# Fitting a minibinder to a ferritin-like helical surface

The site on this ferritin/DPS domain-containing protein from Robinsoniella posed a problem of mixed chemistry. Its helices presented methionines, leucines and aromatic rings beside lysines and a glutamate, with loops nearby. A binder had to cover the oily surface without stranding polar groups away from water.

The target sequence: MMQNNSGSTRPVANPDPYPPIKVSRKNPYYAEMLYPAIRAQESEMTAITTYLYQHWILSDRFSDLGKTLMAISKVEMFHLYTIGELITMLGGDPKLANNACECWNADAIDYCQEVHHILAANIASEEGAAAFYQQTAKEIKDPCVSAVLNRLALDEILHVQIFREFLESDKRSV

The starting minibinder, 74 residues long: GNTYSADFEIKSSDGSKEAKLFFELLLAVATYDADSETKEEKDDSTTYTIKDGDNTYTFIYYDNGDLIWKFKFN

Folding the sequences together gives this model.
Amino acid sequence: MMQNNSGSTRPVANPDPYPPIKVSRKNPYYAEMLYPAIRAQESEMTAITTYLYQHWILSDRFSDLGKTLMAISKVEMFHLYTIGELITMLGGDPKLANNACECWNADAIDYCQEVHHILAANIASEEGAAAFYQQTAKEIKDPCVSAVLNRLALDEILHVQIFREFLESDKRSV
Amino acid sequence: GNTYSADFEIKSSDGSKEAKLFFELLLAVATYDADSETKEEKDDSTTYTIKDGDNTYTFIYYDNGDLIWKFKFN
């Protein structure tokens, strides 16, 4: 676990190094299995943008949470990049569109403004992301891809823990 | 340390407002509390370069609607 010398900012990525972003060979079927991570309502794109919105509405009253949301959003940007690279290497198309050719749009963003509901929803979304990466890693038989997905899941698990800590702290301060 | 560099191109050849919105949202996230941001305007493009610790983010908007996004992550 990375240590912050300032003592004020918690780490938002797992301390383990990321494995190389590569694939063993093209496999468009495996690319299709990754599409939900960038195209679905519960995608990395939705996480990035939802946390940016929450930063805007929460930072005045919840400064530490507001800063943490942005730090987490930057980790989710790296996840988005990573999945897009894997899809491309596997022979897929990393466009931000669902299976019905609908582009990702801002309606996917969770616009809830109440901090307890926000934290509960973020926990559920991060748990879903971790489960998706873990299950997909088990189904994919390309060990390079599986290693990357399992490593991304570690970040999502850390985010669950971070949001749970905020939720517990907020209950005491109400 | 580990360095990853690649072009991630969001091509919006029809000038989609959604692609531009996505680009601007990512730029806002990358710029937040960053060490530096620079903007370079050229005849056919605008380039934003953001340095944030060991990370460098580059966002390029071409007048023809092409969008390029690059990371360097350590």
């Amino acid at each position: 676990m990375m240590q912050n010398n300032s003592g004020s900012t918690r780490p938002v990525a797992n301390p383990d190094p990321y494995p190389p972003i590569k694939v063993s060979r093209k496999n468009p079927y495996y690319a299709e299995m990754l599409y939900p991570a960038i195209r679905a309502q519960e995608s990395e794109m939705t996480a990035i943008t939802t946390y940016l919105y929450q930063h805007w509405i929460l930072s005045d009253r919840f400064s530490d949470l507001g800063k943490t949301l942005m730090a987490i959003s930057k980790v989710e940007m790296f996840h988005l990049y990573t999945i897009g690279e894997l899809i491309t290497m596997l022979g897929g198309d990393p466009k931000l569109a669902n299976n019905a050719c609908e582009c990702w749009n801002a309606d996917a963003i969770d616009y809830c403004q109440e901090v307890h509901h926000i934290l509960a929803a973020n926990i559920a979304s991060e748990e879903g992301a971790a489960a998706f990466y873990q299950q997909t890693a088990k189904e994919i038989k390309d060990p390079c891809v599986s290693a990357v997905l399992n490593r991304l899941a570690l970040d999502e698990i850390l985010h669950v823990q971070i949001f749970r800590e905020f939720l517990e702290s907020d209950k005491r301060s109400v | 340390g580990n360095t990853y560099s690649a072009d991630f191109e969001i091509k919006s050849s029809d000038g989609s407002k959604e692609a531009k919105l996505f680009f601007e949202l990512l730029l806002a996230v990358a710029t937040y509390d960053a060490d530096s941001e620079t903007k370079e305007e050229k005849d056919d493009s605008t380039t934003y370069t953001i340095k944030d610790g060991d990370n460098t983010y580059t966002f390029i908007y071409y007048d023809n609607g092409d969008l390029i996004w690059k990371f360097k992550f350590n």

Every structure and change in binding described here was computed, and none was measured.

In the starting model, the binder's helix laid Phe22, Leu25, Leu26 and Val29 against the target, while its strands contributed aromatic side chains and a salt bridge. A script chose the replacements, and each mutant was built from and compared with the incumbent, the best design so far.

## V29L and F71I

The V29L/F71I mutant was predicted to bind far less tightly than the incumbent and was discarded. The binder's helical Val29 had nestled among target Leu52, Met70, Ser73, Lys74 and Met77, while Phe71, on the last strand, covered target Met77, Phe78 and Tyr81. The mutant could not be placed reliably, so crowding by leucine and loss of the ring both remained possible causes.

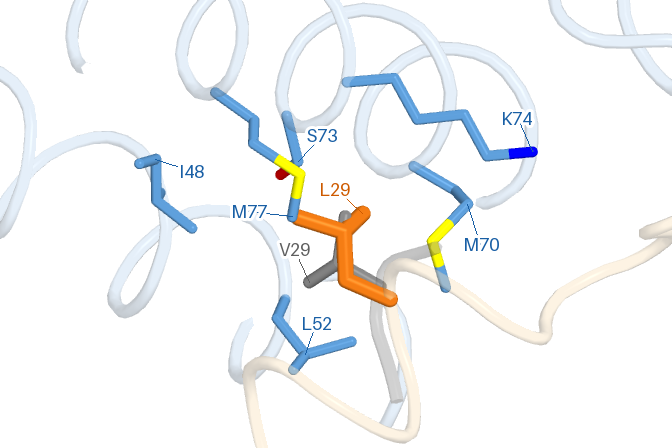
V29L, with the old side chain gray, the new one orange, and target residues including Leu52, Met70 and Met77 blue. Only one of the repeated predictions is pictured each time, with dashes for its possible hydrogen bonds; a bond that most other predictions lack is treated as absent in the text.

## D7G and F8A

D7G with F8A seemed to leave predicted complex formation about unchanged, and the incumbent stayed. On the binder's first strand, Gly7 gave up a marginal contact with target Glu85. Phe8 had rested on target Pro94, whereas Ala8 met target Tyr81 and Glu85, perhaps an even exchange.

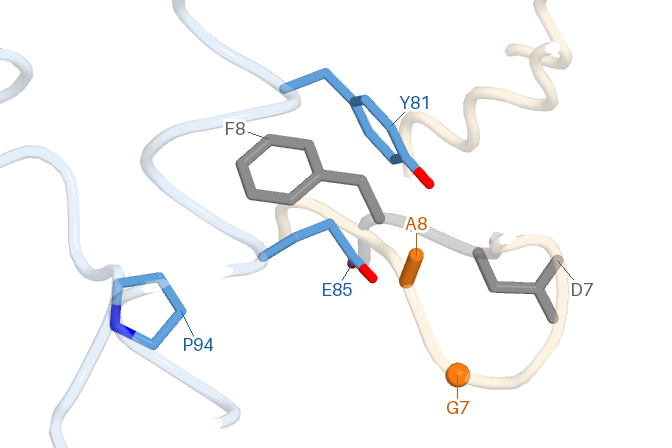
F8A and D7G beside target Tyr81, Glu85 and Pro94.

## S12A and W69F

For S12A with W69F, the computed effect on binding was negligible, and neither was kept. Binder loop position 12 made no lasting contact in either form. Trp69, on the last strand, had lain against target Met77 and Leu80, and the smaller Phe69 lost both contacts, suggesting that they were dispensable here.

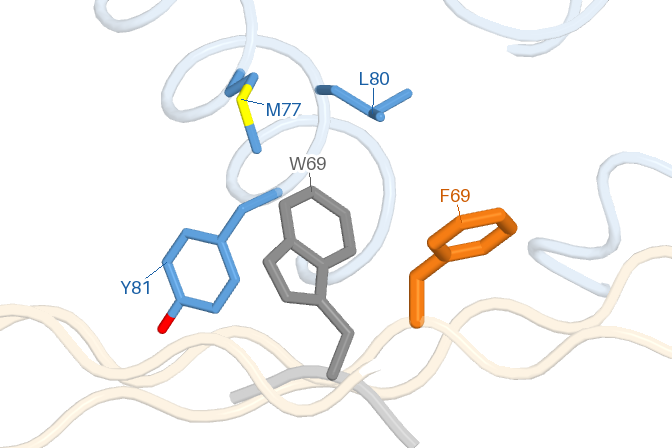
W69F beside target Met77, Leu80 and Tyr81.

## A30M and Y32Q

The predicted verdict on A30M with Y32Q was a large loss, so the incumbent remained. The binder's helical Ala30 had grazed target Lys74 and Met77. Its loop residue Tyr32 had covered target His55 and Met70 and made a backbone hydrogen bond to Lys74. No trustworthy arrangement emerged for the mutant, leaving added bulk and lost aromatic surface as untested explanations.

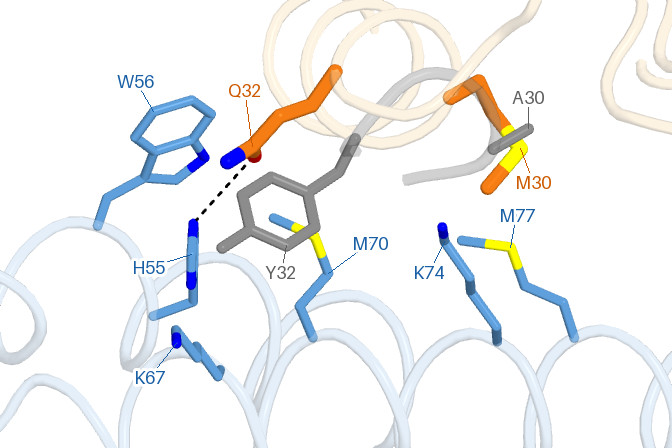
Y32Q and A30M near target His55, Met70, Lys74 and Met77.

## S5F and Y32V

S5F with Y32V was predicted to make a poorer binder and was dropped. Binder loop position 5 only brushed target Tyr81, before and after. Val32 kept the backbone hydrogen bond to target Lys74 and the contact with Met70 but lost His55, plausibly for lack of reach. Binder Leu25 also parted from target Leu52.

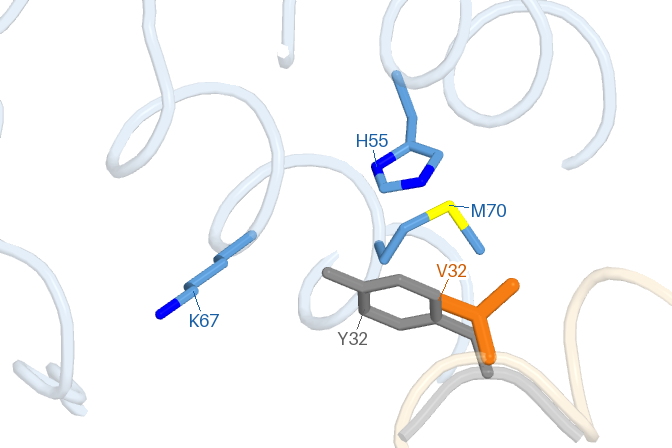
Y32V beside target His55, Lys67 and Met70.

## Y4L, A6L and D52P

This mutant was expected to bind much more weakly than the incumbent and was set aside. In the binder's opening loop, Leu4 and Leu6 still touched target Ile21 and Tyr81 respectively, but hydrogen bonds to the target's Tyr18 backbone and to Tyr81 disappeared. Pro52 removed the third strand's salt bridge to target Lys74, and proline, lacking a backbone NH, may also have disturbed the sheet.

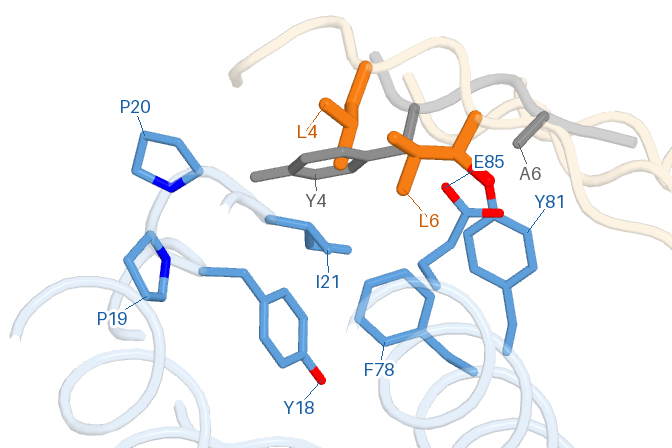
Y4L and A6L near target Tyr18, Ile21 and Tyr81.

## A6M and V29L

In the model, A6M with V29L seemed to disfavor complex formation strongly, and the incumbent held. Binder Ala6 had contacted target Tyr81, and Val29 had sat between the helices bearing target Leu52 and Met77. The mutant's placement was uncertain, but a second loss involving Leu29 hinted at limited room there.

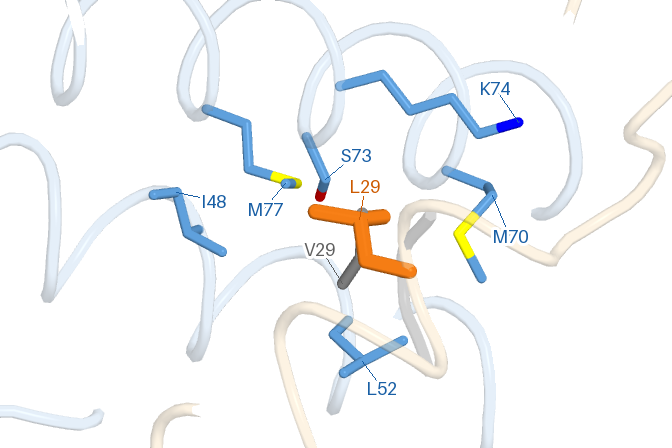
V29L among target Ile48, Leu52, Met70 and Met77.

## L25Y and V29L

L25Y with V29L was computed to be highly unfavorable and was rejected. Binder Leu25, a helical turn from Val29, had leaned on target Thr49 and Leu52. With both side chains enlarged, no dependable complex appeared. Leu29 had now accompanied this result with different partners, making it the likely cause, although it was never tested alone.

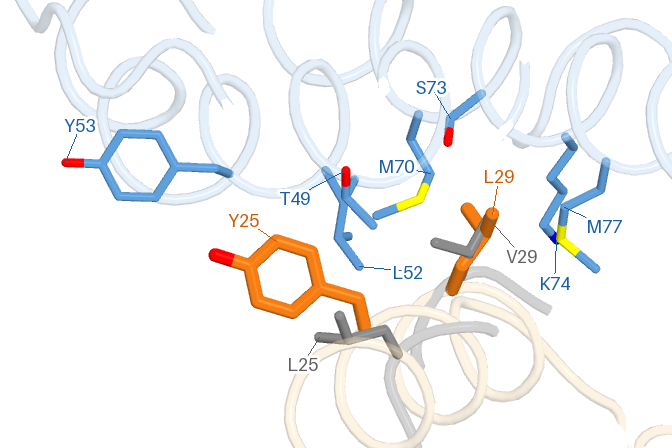
V29L and L25Y near target Thr49, Leu52, Tyr53 and Met77.

## F22I and W69F

The predicted verdict on F22I with W69F was a gain, and this mutant became the incumbent. On the binder's helix, Ile22 kept phenylalanine's contacts with target Met45 and Leu96 and exchanged Leu80 for Trp104. Phe69 again lost tryptophan's contacts, while the binder's tail picked up target Met1 and Met2. Since W69F had belonged to a neutral pair, a better fit of the compact isoleucine was a reasonable but unproven explanation.

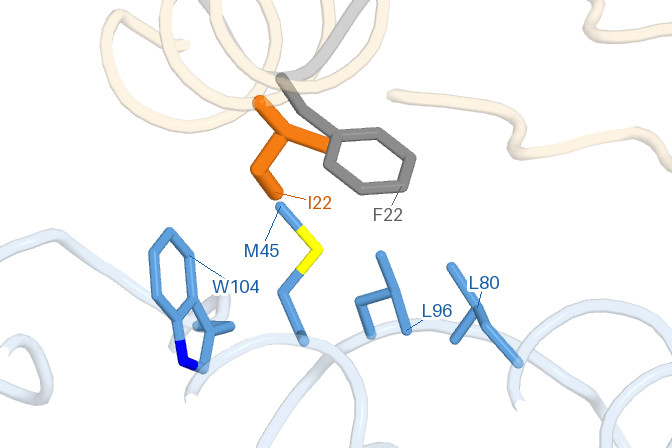
F22I among target Met45, Leu80, Leu96 and Trp104.

## A6G, E9K and F23L

These replacements were predicted to make a better binder, and all were carried forward. Binder Gly6 traded alanine's packing against target Tyr81 and Glu85 for a backbone hydrogen bond to Tyr81, and neighboring Asp7 gained one to Glu85. Glycine's flexibility may have allowed this, but the credit could not be divided. Strand position 9 still only skimmed target Pro94, and helix position 23 stayed off the interface.

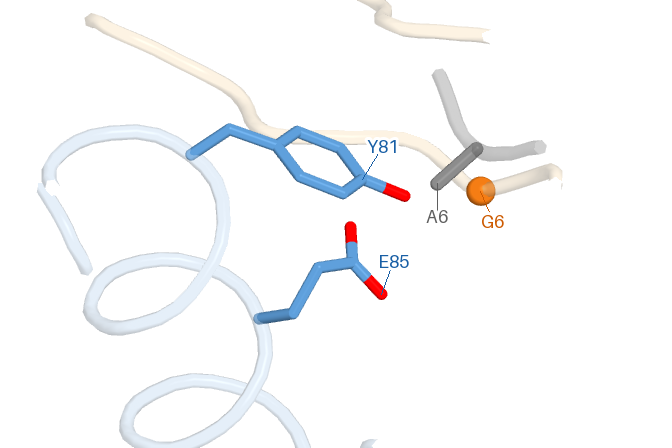
A6G beside target Tyr81 and Glu85.

## L26A and F71L

The L26A/F71L mutant was predicted to bind far less tightly than the incumbent and went no further. The binder's helical Leu26 had touched target Met45, Ile48 and Met77, whereas alanine scarcely reached Met77. Binder Leu71 kept target Tyr81 but lost Met2 and Phe78. Both replacements probably left hydrophobic surface poorly covered.

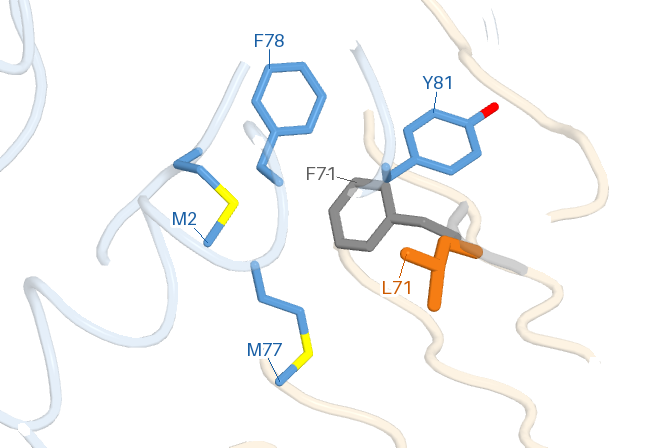
F71L near target Met2, Met77, Phe78 and Tyr81.

## I22L, D54E and F69N

Together, these replacements seemed to weigh heavily against modelled complex formation, and none was retained. Binder Leu22 kept isoleucine's partners, and loop position 54 remained at the fringe of target Gln3. In the incumbent, Phe69 had settled against target Met77 and Tyr81, but Asn69 merely grazed Tyr81. A small polar amide plausibly suited that patch poorly, though its effect was not isolated.

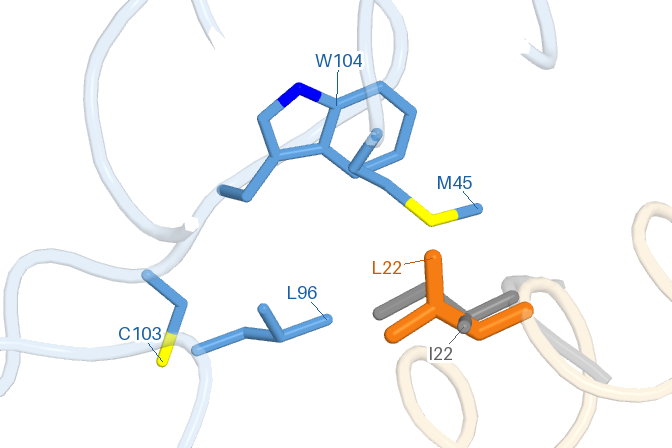
I22L among target Met45, Leu96, Cys103 and Trp104.

## Y4M, V29Q and N55T

This combination was computed to be very unfavorable for binding, and the incumbent stood. Binder Gln29 formed a hydrogen bond to the backbone of target Ser73 but lost valine's contacts with Ile48, Leu52 and Met70, probably a poor trade in a nonpolar hollow. Binder Met4 kept target Phe78 and exchanged Ile21 and Tyr81 for Tyr18, while strand position 55 lost only glancing contacts.

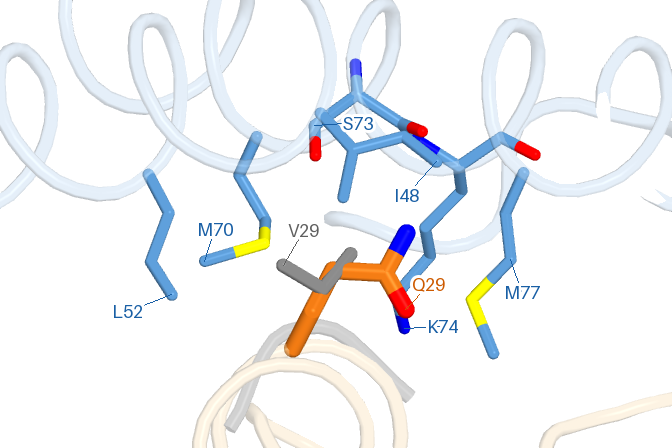
V29Q among target Ile48, Leu52, Met70 and Ser73.

## D7G and F69Y

The predicted verdict on D7G with F69Y was a gain, making this mutant the incumbent. Binder Tyr69 kept target Met77 and Tyr81, added Leu80, and hydrogen-bonded to the Met77 backbone, presumably through its hydroxyl. Gly7 lost the backbone hydrogen bond to target Glu85, and Gly6 lost its bond to Tyr81.

Farther along, binder Lys9 gained a salt bridge to target Asp93 and a backbone-to-backbone hydrogen bond with Pro94. Glycine may have let the first strand settle against this target loop, but either replacement could have driven the gain.

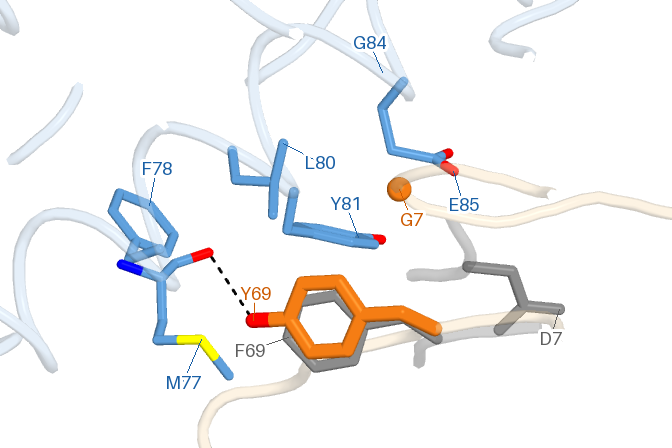
F69Y and D7G near target Met77, Leu80, Tyr81 and Glu85.

## E18Y and A28L

E18Y with A28L was predicted to leave a poorer binder and was not adopted. On the binder's helix, position 18 still contacted target Cys103 and Asn105, and Leu28 added target Trp56 to alanine's contact with Leu52. These local contacts did not explain the loss. Elsewhere, binder Lys9 lost its backbone bond to target Leu96 and its packing against Pro94 and Lys95, which may have mattered more.

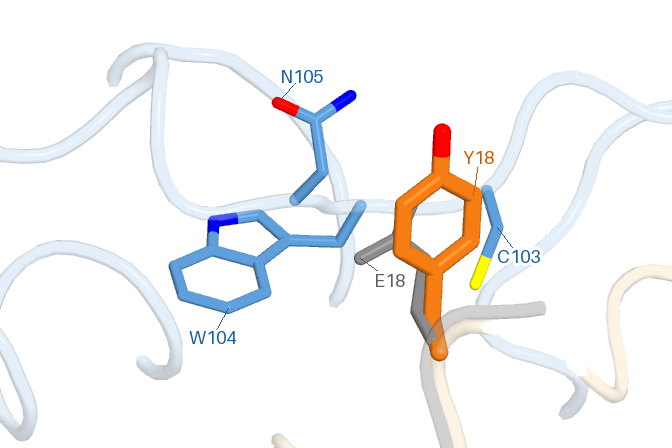
E18Y beside target Cys103, Trp104 and Asn105.

## E18K and L25N

The E18K/L25N mutant was expected to bind less tightly than the incumbent, which stayed. Binder Lys18 reversed a charge and kept target Cys103 but lost Asn105. Asn25 still met target Thr49 and Leu52, although an amide was probably a poorer match for them than leucine. Binder Lys9 also lost its bonds to target Asp93 and Pro94.

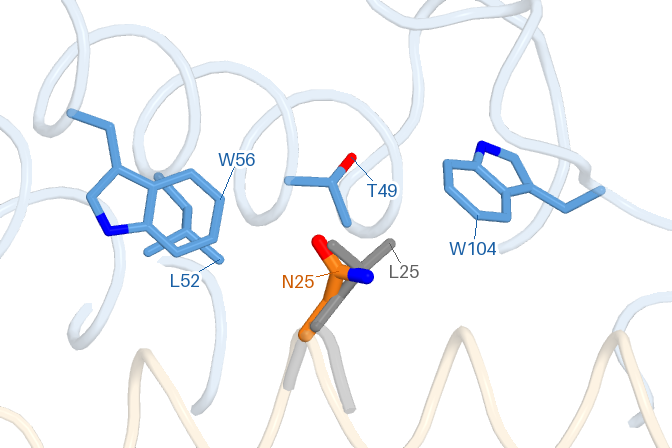
L25N near target Thr49, Leu52, Trp56 and Trp104.

## G7T and F59S

G7T with F59S seemed to disfavor predicted complex formation sharply, and both were discarded. Binder Gly7 had lightly touched the surface around target Gly84, and Phe59, on the fourth strand, had brushed target Met77. Neither new residue held a contact, the binder shifted, and its Lys9 separated from target Asp93 and Pro94. Threonine may have needed too much room, or serine may have weakened the binder's own core.

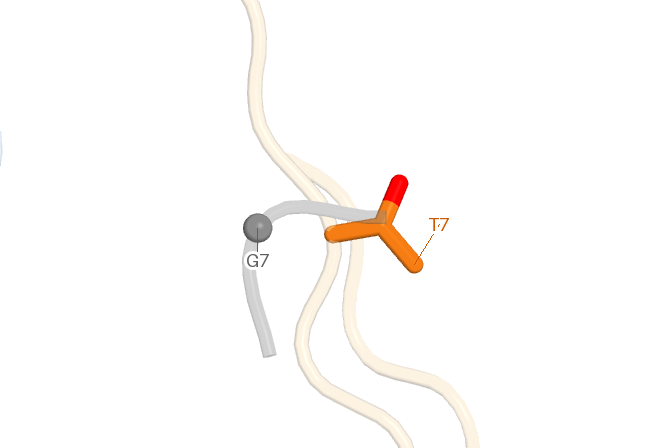
G7T, with the old binder laid onto the new pose and no target residue near enough to draw.

## Y32M and D52Q

Y32M with D52Q was computed to be unfavorable, leaving the incumbent in place. Binder Met32 retained tyrosine's partners, target His55, Met70 and Lys74. Gln52 still touched target Lys74 but offered a neutral hydrogen bond in place of the salt bridge. Losing the charge pair or the flat ring could each have carried a cost.

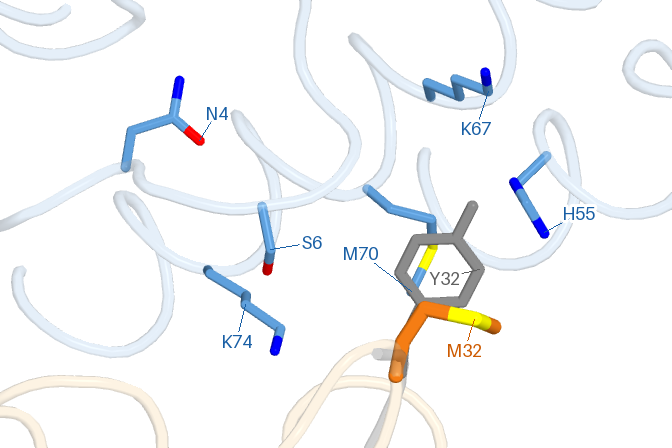
Y32M near target His55, Lys67, Met70 and Lys74.

## The resulting design

The best design overall came from the D7G/F69Y mutant and was predicted to bind far better than the start. It carried A6G, D7G, E9K, F22I, F23L and W69Y.

Its sequence: GNTYSGGFKIKSSDGSKEAKLILELLLAVATYDADSETKEEKDDSTTYTIKDGDNTYTFIYYDNGDLIYKFKFN

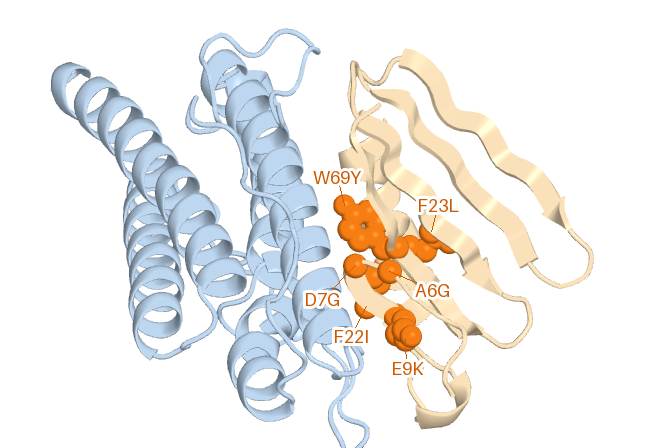
The whole final complex, with the target pale blue, the binder pale orange, and side chains that differ from the start as orange spheres.

## What this target wanted from a binder

Because replacements came in groups, preferences at single positions remained inferences. The predictions favored a closely fitted aliphatic face on the binder's helix: Ile22 against target Met45 and Trp104, Leu25 against Thr49 and Leu52, Leu26 against Met45 and Met77, and a small Val29 between Leu52 and Met70.

Around that face, they favored aromatic rings, with binder Tyr32 on target His55 and Met70, Phe71 on Phe78 and Tyr81, and Tyr69 combining packing with a hydrogen bond to the Met77 backbone. Complementary charges completed the interface, pairing binder Asp52, Lys9 and Asp14 with target Lys74, Asp93 and Lys95 respectively. Glycines at binder positions 6 and 7 accompanied backbone pairing between Lys9 and the target loop at Pro94 and Leu96.

The predictions disfavored mutants with a larger or polar residue at binder position 29, asparagine at 25 or 69, alanine at 26, no ring at 32 or 71, or no negative charge at 52. Added contacts did not ensure better predicted binding, particularly when the first strand loosened its hold on the target loop.